# Substitutions in a minibinder against a bacterial NUDIX hydrolase

The starting design is an 87-residue minibinder that rests its first and third helices, along with its N-terminal loop, against strands and loops of a bacterial NUDIX hydrolase.

Target sequence: MGDAPTSAGGSAPSASTSSEGPWPPVTPRVTVDAILELVPGHVLLVERKNPPHGWALPGGFVDEGESLEDAVRREIDEETSLQITRVQQLHTYSGPDRDPRFATVTCVFIAAAHGEFHAGDDALSGRLFPMDALPSDVVFDHAQIIEDFRSGRYGISPGQIR

Starting binder sequence: SITFDDLSEKQQYLVMHIVIKIQAQELSAKELKKQVKKWEGKLKKAEDEGASKEEVEVLAVVVQILRVILKWRRAEEVATGLAKANQ

Predicted complex (target, then binder):
């Protein structure tokens, strides 16, 4: 319906288009994170290299062309060098303020993995923490996510990886 | 009485890697019980031969963890109707 040509000129007045607002619509970015209970009662957290600084579940953004499961396998491999063998979705977290950088939605997985842990390029280190004694500087909503898993809020509890 | 949380960071990584390697074998409860006995033997041998405190601590914690994992595997097998494998 916008049939006026886009204008252009030498000292170039701005051309207007017939459409308003961005395409595609602006939506929260999609991420994945993994709870890896590598030792009973403990979860793997990575020490973030970039803001927000602190400890986080390993994870990252979903790339174009990936399923959520593909993304979590790739991100865990990249961040920890561990190979996920089994995954189960715990819950999707979408609180509008959960990520201080910009709006995100994260699909959280409970995962089993094997291999040798090595911190990836985006993390300073990795460490196992007791789920009932997390460090005070767990970022995002990850402390609540770990508590939801520990308490069985969404029907999956420690030691119940399928 | 020493636990995983009492270990040094180096010892914790060693325990974690041992446990992950055993779990990667996807053992039945029956097979995992054999692993527990194997590692109990390693611990007793290390104690008898006067191995370092650090080595004995690692072995003791591995045994503790494998016993927990065995308990979980037995419960899982009962819940899924694989009870004959756990008798």
């Amino acid at each position: 319906m916008g049939d006026a040509p886009t204008s252009a000129g030498g000292s170039a007045p701005s051309a207007s288009t017939s459409s308003e607002g961005p395409w595609p619509p602006v939506t929260p970015r999609v991420t994945v994170d993994a709870i890896l209970e590598l030792v009973p009662g403990h979860v793997l957290l990575v020490e973030r290299k970039n803001p927000p600084h602190g400890w986080a579940l390993p994870g990252g953004f979903v790339d174009e062309g990936e399923s959520l499961e593909d993304a979590v396998r790739r991100e865990i491999d990249e961040e920890t060098s561990l190979q996920i063998t089994r995954v189960q979705q715990l819950h999707t977290y979408s609180g509008p303020d959960r990520d201080p950088r910009f709006a995100t939605v994260t699909c959280v997985f409970i995962a089993a993995a094997h291999g040798e842990f090595h911190a990836g390029d985006d993390a300073l280190s990795g460490r196992l923490f007791p789920m009932d004694a997390l460090p005070s500087d767990v970022v995002f909503d990850h402390a609540q996510i770990i508590e939801d898993f520990r308490s069985g809020r969404y029907g999956i509890s420690p030691g119940q990886i399928r | 009485s020493i636990t995983f949380d009492d270990l040094s960071e180096k010892q914790q990584y060693l325990v974690m890697h041992i446990v992950i390697k055993i779990q990667a074998q996807e053992l039945s409860a029956k097979e995992l019980k054999k692993q527990v006995k194997k590692w109990e033997g390693k611990l007793k041998k290390a104690e008898d031969e006067g191995a370092s405190k650090e080595e004995v601590e690692v072995l003791a914690v591995v045994v503790q963890i494998l016993r927990v994992i065995l308990k979980w595997r037995r419960a899982e097998e009962v819940a899924t109707g694989l009870a004959k494998a756990n008798q």

In the binder's loop, Phe4 lies against target Val39, His42 and Leu128, and Asp5 hydrogen-bonds to His42. Helix 1 covers target Leu38, His114 and Phe117 using Tyr13, Met16, His17, Ile20 and Ala24. On helix 3, Ile65, Val68 and Trp72 gather around target Pro40. All structures and effects on binding described here come from computation, not experiment.

## Round 1: M16L/W72A

M16L/W72A is predicted to impair binding severely. In the starting binder, Met16 contacts target Leu38, Phe117 and Leu128, while Trp72 covers Pro40 and Gly159. The variant cannot be placed reliably, so lost packing on both helices is only a plausible explanation.

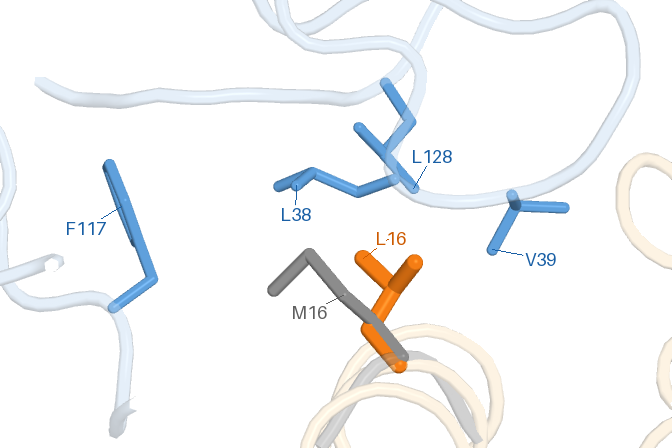
M16L, overlaid on the earlier pose, near target Leu38, Val39, Phe117 and Leu128, with the old side chain gray, the new one orange and target residues blue. Dashes in these pictures mark polar contacts in a single prediction; some don't hold up in repeat predictions, and the text doesn't count them.

## Round 2: F4S/I65L

A large loss of binding is also predicted for F4S/I65L, again without a dependable pose. Serine is probably too small and polar to replace the binder's Phe4 against target Val39, His42 and Leu128. Reshaping binder Ile65, beside target Val39 and Pro40, may contribute.

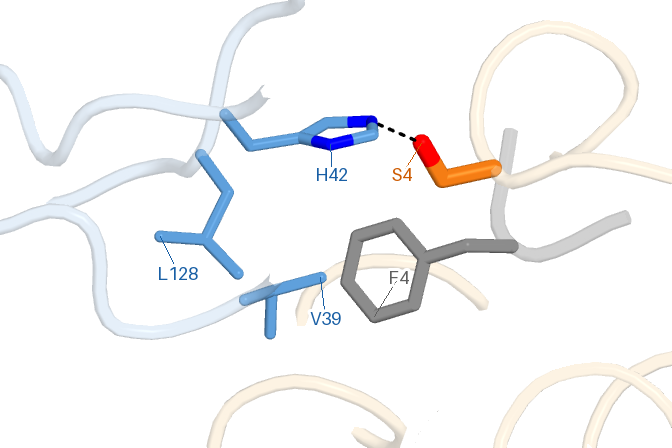
F4S with target Val39, His42 and Leu128.

## Round 3: F4W/M16L

F4W/M16L is predicted to impair binding. Binder Trp4 keeps the partners of phenylalanine, but Leu16 retains only target Leu128, losing Leu38 and Phe117. Binder Tyr13 also loses its hydrogen bond to the target's Gly126 backbone. Branched leucine may lack methionine's reach, though neither substitution is tested alone.

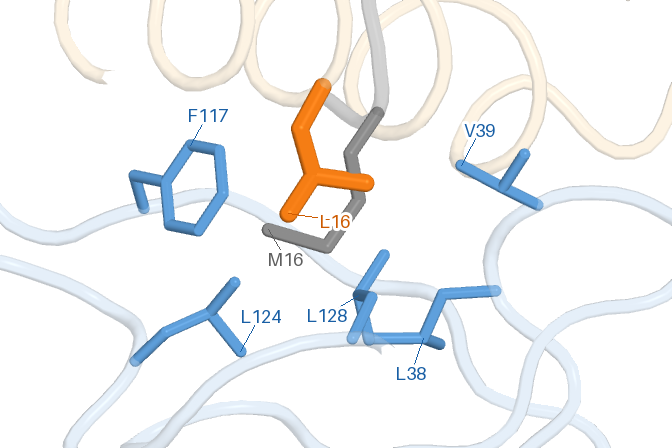
M16L with target Leu38, Val39, Phe117, Leu124 and Leu128.

## Round 4: I20K

I20K leaves predicted binding about the same. Binder Ile20 sits against target Leu38 and His114, whereas Lys20, in a different pose, touches Pro130 and forms a salt bridge with Asp132. This therefore does not show that the original site accepts a charge. The starting design is retained.

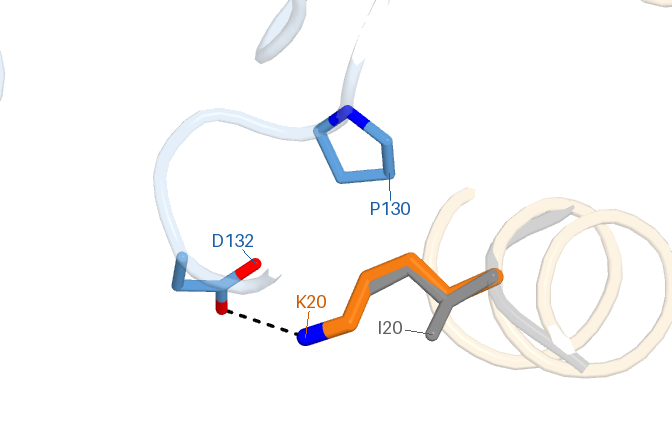
I20K near target Pro130 and Asp132, with the old binder overlaid on the new pose.

## Round 5: H17Y/W72T

H17Y/W72T is predicted to impair binding greatly. Binder His17 hydrogen-bonds to the target's Phe117 backbone, but Tyr17 finds no lasting partner. On helix 3, the small Thr72 keeps target Gly159 and loses Pro40. Either loss could account for the result.

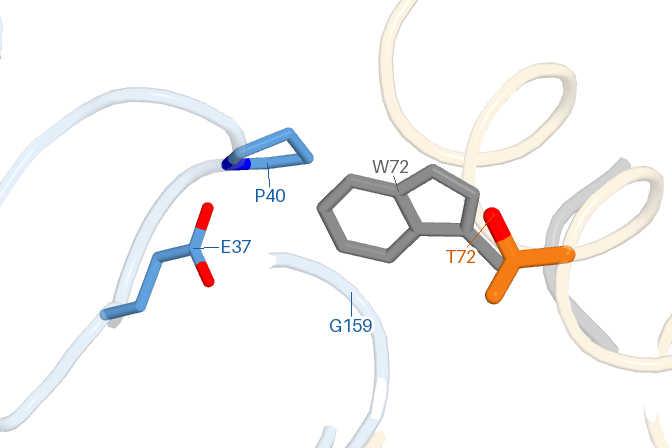
W72T with target Glu37, Pro40 and Gly159.

## Round 6: H17N

H17N is predicted to improve binding greatly. Binder Asn17 preserves the hydrogen bond to the target's Phe117 backbone and adds packing against Glu116. Binder Tyr13 moves its backbone hydrogen bond from target Gly126 to Phe117, while Ile20 gains target Leu82 and Trp72 gains target Glu37. The compact amide may let helix 1 settle more snugly against this loop. The variant becomes the best design so far.

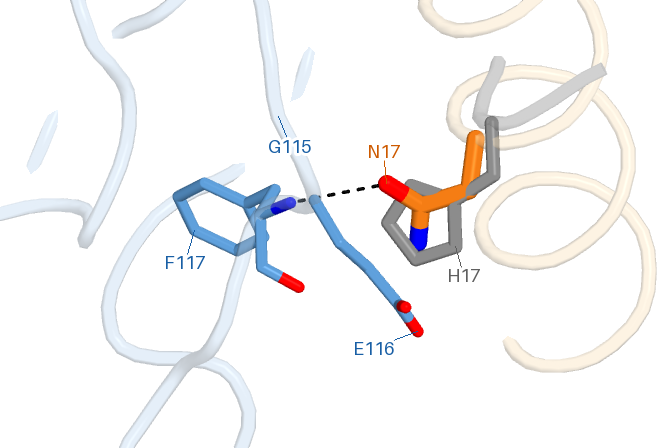
H17N with target Gly115, Glu116 and Phe117.

## Round 7: F4W/E9L

Added to the Asn17 design, F4W/E9L is predicted to impair binding. Binder Trp4 again gains no new partners, and Leu9 on helix 1 leans against target Arg127, which Glu9 only grazes. Binder Tyr13 returns its hydrogen bond to target Gly126. As in round 3, binder Asp5 loses packing with target His42, suggesting that the larger indole disturbs the loop, although E9L may share responsibility.

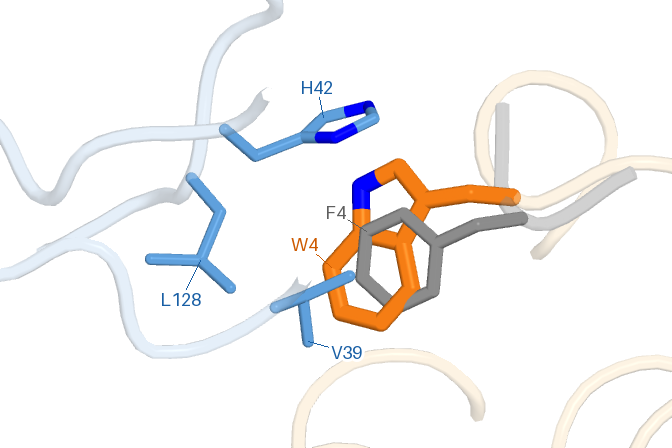
F4W with target Val39, His42 and Leu128.

## Round 8: I20Q/W72N

With I20Q/W72N, predicted binding is severely impaired. Binder Gln20 still touches target Leu38 and hydrogen-bonds to its backbone, but gives up Leu82 and His114. Binder Asn72 keeps none of tryptophan's contacts with target Glu37, Pro40 and Gly159. The new hydrogen bond apparently cannot offset so much lost packing.

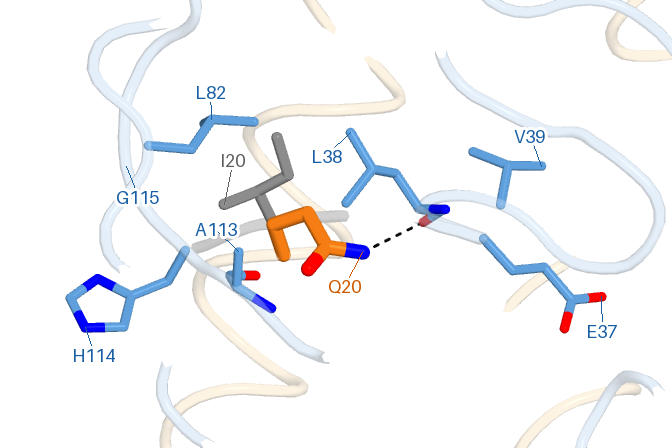
I20Q with nearby target residues, including Leu38, Leu82 and His114.

## Round 9: E76Q

E76Q has little predicted effect on binding and is not kept. Glu76, on binder helix 3, rests against target Arg162, while Gln76 only brushes the target's last residues. The negative charge seems dispensable here.

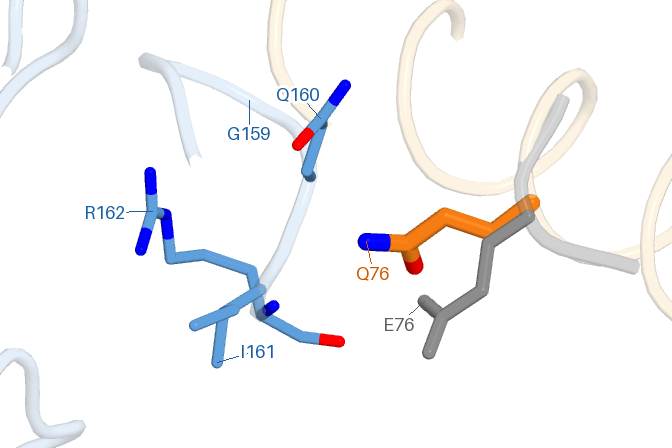
E76Q with target Gly159, Gln160, Ile161 and Arg162.

## Round 10: E26L

E26L is predicted to impair binding. Glu26, in the binder loop after helix 1, forms a salt bridge with target Arg86, whereas Leu26 makes no persistent contact. Losing the charge pair is the likely cause, though binder Trp72 also trades target Glu37 for Arg162.

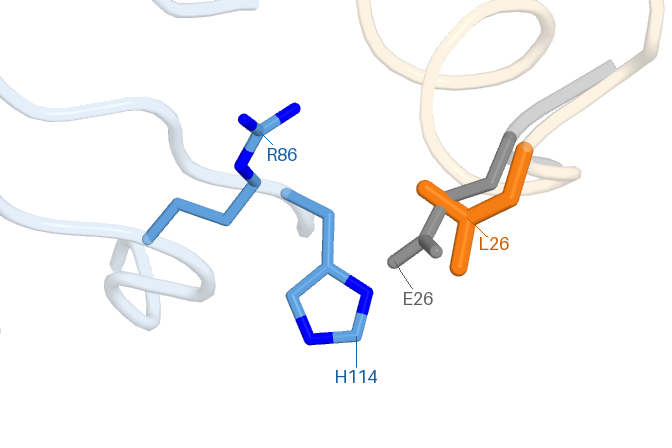
E26L with target Arg86 and His114.

## Round 11: I65F/W72R

I65F/W72R is predicted to improve binding. Binder Phe65 contacts target Val39 and Pro40, as isoleucine does. Binder Arg72 keeps target Pro40 and Gly159, adds Pro158 and forms a salt bridge with Glu37, so its long chain appears to supply both packing and a complementary charge. Binder Val19 gains target Val39 as Phe4 loses it, and binder Gln23 hydrogen-bonds to the target's Leu38 backbone. The credit cannot be divided between the substitutions, and both join H17N in the best design so far.

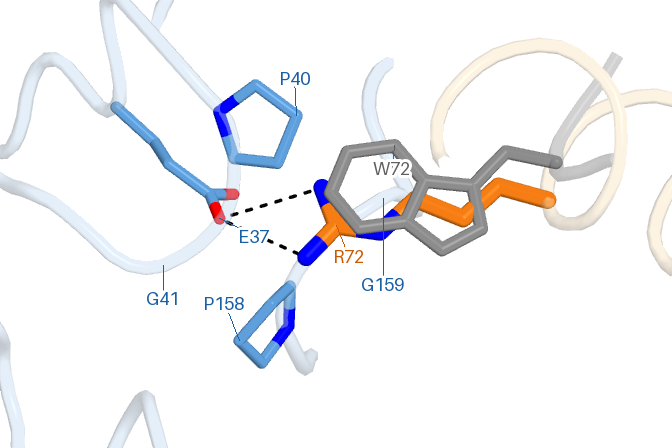
W72R with target Glu37, Pro40, Gly41, Pro158 and Gly159.

## Round 12: R73Q

Predicted binding is essentially unchanged by R73Q, which is not carried forward. Although this helix 3 position adjoins binder Arg72, neither side chain engages the target consistently.

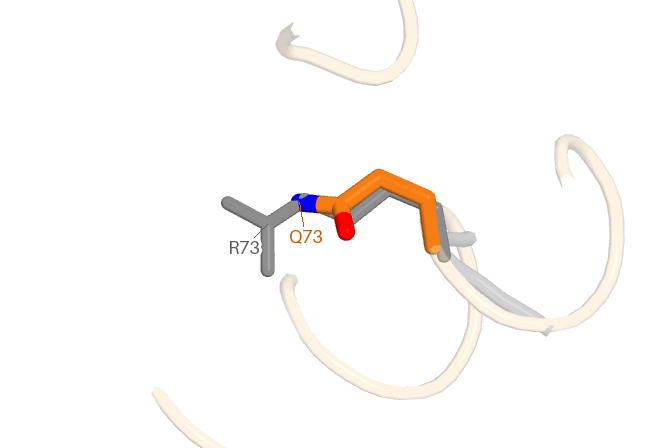
R73Q, with no target residue close enough to be drawn.

## Round 13: E9D

E9D makes no appreciable difference to predicted binding and is set aside. Binder Asp9 forms a salt bridge with target Arg127, which Glu9 scarcely reaches. The cost of stripping water from both charges may cancel the benefit.

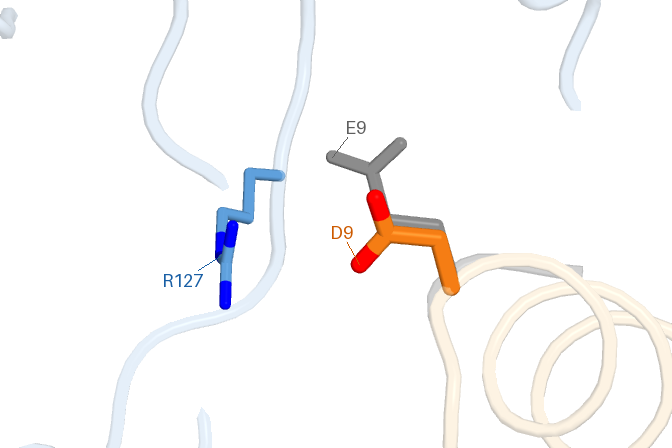
E9D with target Arg127.

## Round 14: R72E

R72E is predicted to impair binding severely. Binder Arg72 pairs with target Glu37 and lies along Pro40, Pro158 and Gly159. A shorter, acidic side chain would plausibly repel Glu37 and cover less surface, but no reliable pose is available to confirm this.

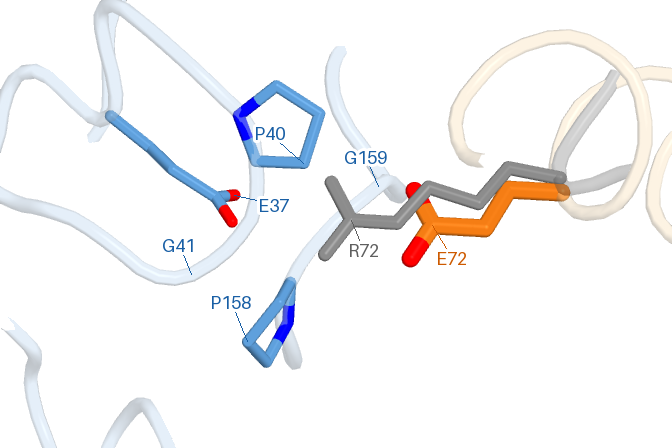
R72E, overlaid on the earlier pose, near target Glu37, Pro40, Pro158 and Gly159.

## Round 15: N17M

Impaired binding is predicted for N17M. Binder Met17 touches target Phe117, but loses asparagine's hydrogen bond to that backbone and its contact with Glu116. Binder Ile20 also loses target His114. Despite some added packing elsewhere, a nonpolar side chain seems a poor partner for this stretch of backbone.

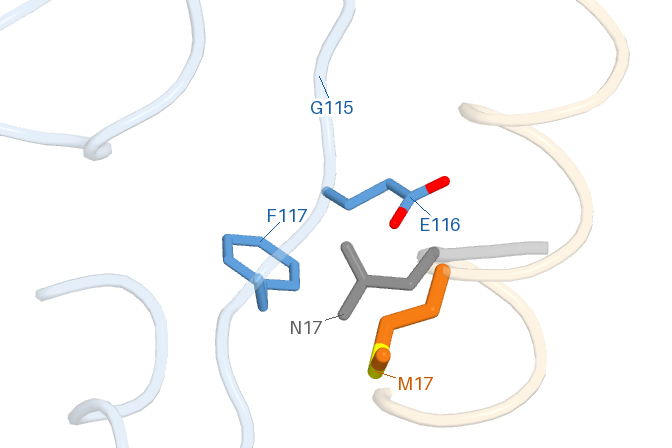
N17M with target Gly115, Glu116 and Phe117.

## Round 16: E26D

E26D leaves predicted binding at about the same level and is not adopted. Binder Asp26 forms a salt bridge with target Arg162 instead of Arg86. Together with round 10, this suggests that an acid helps here and that either arginine can serve as its partner.

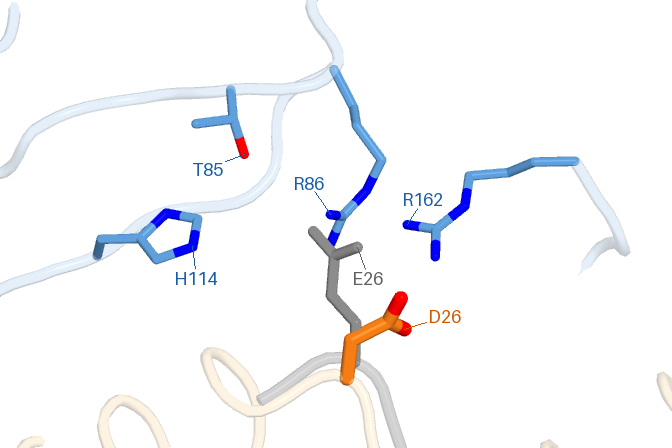
E26D with target Thr85, Arg86, His114 and Arg162.

## Round 17: V19M/I20Y

V19M/I20Y is predicted to impair binding. Binder Met19 loses target Val39 and only skims Pro40, while Tyr20 keeps target His114 but loses Leu38. The hydrogen bond from binder Gln23 to target Leu38 disappears, as does packing between binder Arg72 and target Pro40. One or both larger side chains may displace helix 1.

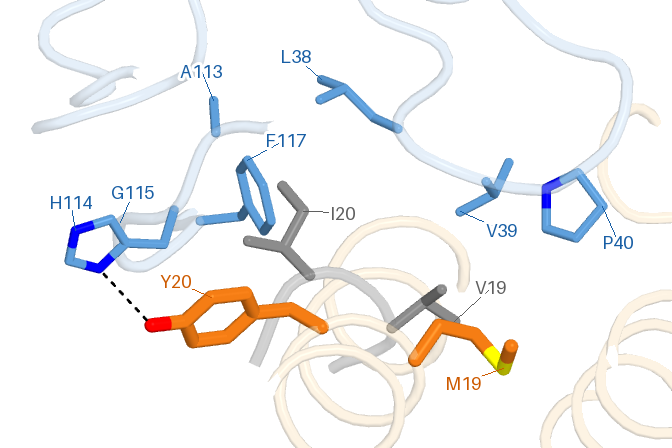
V19M/I20Y with nearby target residues, including Leu38, Val39, Pro40 and His114.

## The final design and what the target favors

The best design overall carries H17N/I65F/W72R and is predicted to bind far better than the starting design, with a confidently modelled interface.

Final binder sequence: SITFDDLSEKQQYLVMNIVIKIQAQELSAKELKKQVKKWEGKLKKAEDEGASKEEVEVLAVVVQFLRVILKRRRAEEVATGLAKANQ

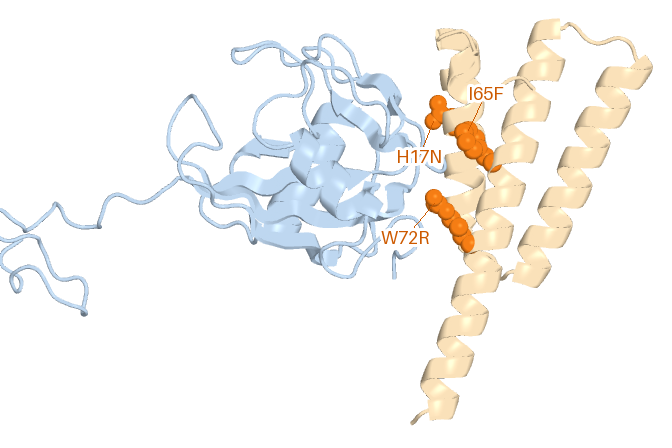
The final complex, with the target pale blue, the binder pale orange and the side chains changed by H17N/I65F/W72R as orange spheres.

The predictions favor a closely fitted hydrophobic center. Binder Phe4, Met16, Val19 and Ile20 cover target Leu38, Val39, His42, His114, Phe117 and Leu128, while binder Phe65, Val68 and Ile69 surround target Pro40.

Around this center, they favor matched polar groups. A compact hydrogen-bonding residue at binder position 17, asparagine among those tried, joins Tyr13 in holding the target's Phe117 backbone. Binder position 72 suits a large side chain that covers target Pro40, with arginine, alongside Phe65, also pairing with target Glu37. Binder position 26 suits an acid within reach of a target arginine, while positions 9, 73 and 76 tolerate mild changes.

The predictions argue against an acid at binder position 72 and nonpolar replacements at 17 or 26. On the less direct evidence of paired substitutions, they also disfavor small residues at 4 or 72, leucine at 16, and extra bulk at 4, 19 or 20.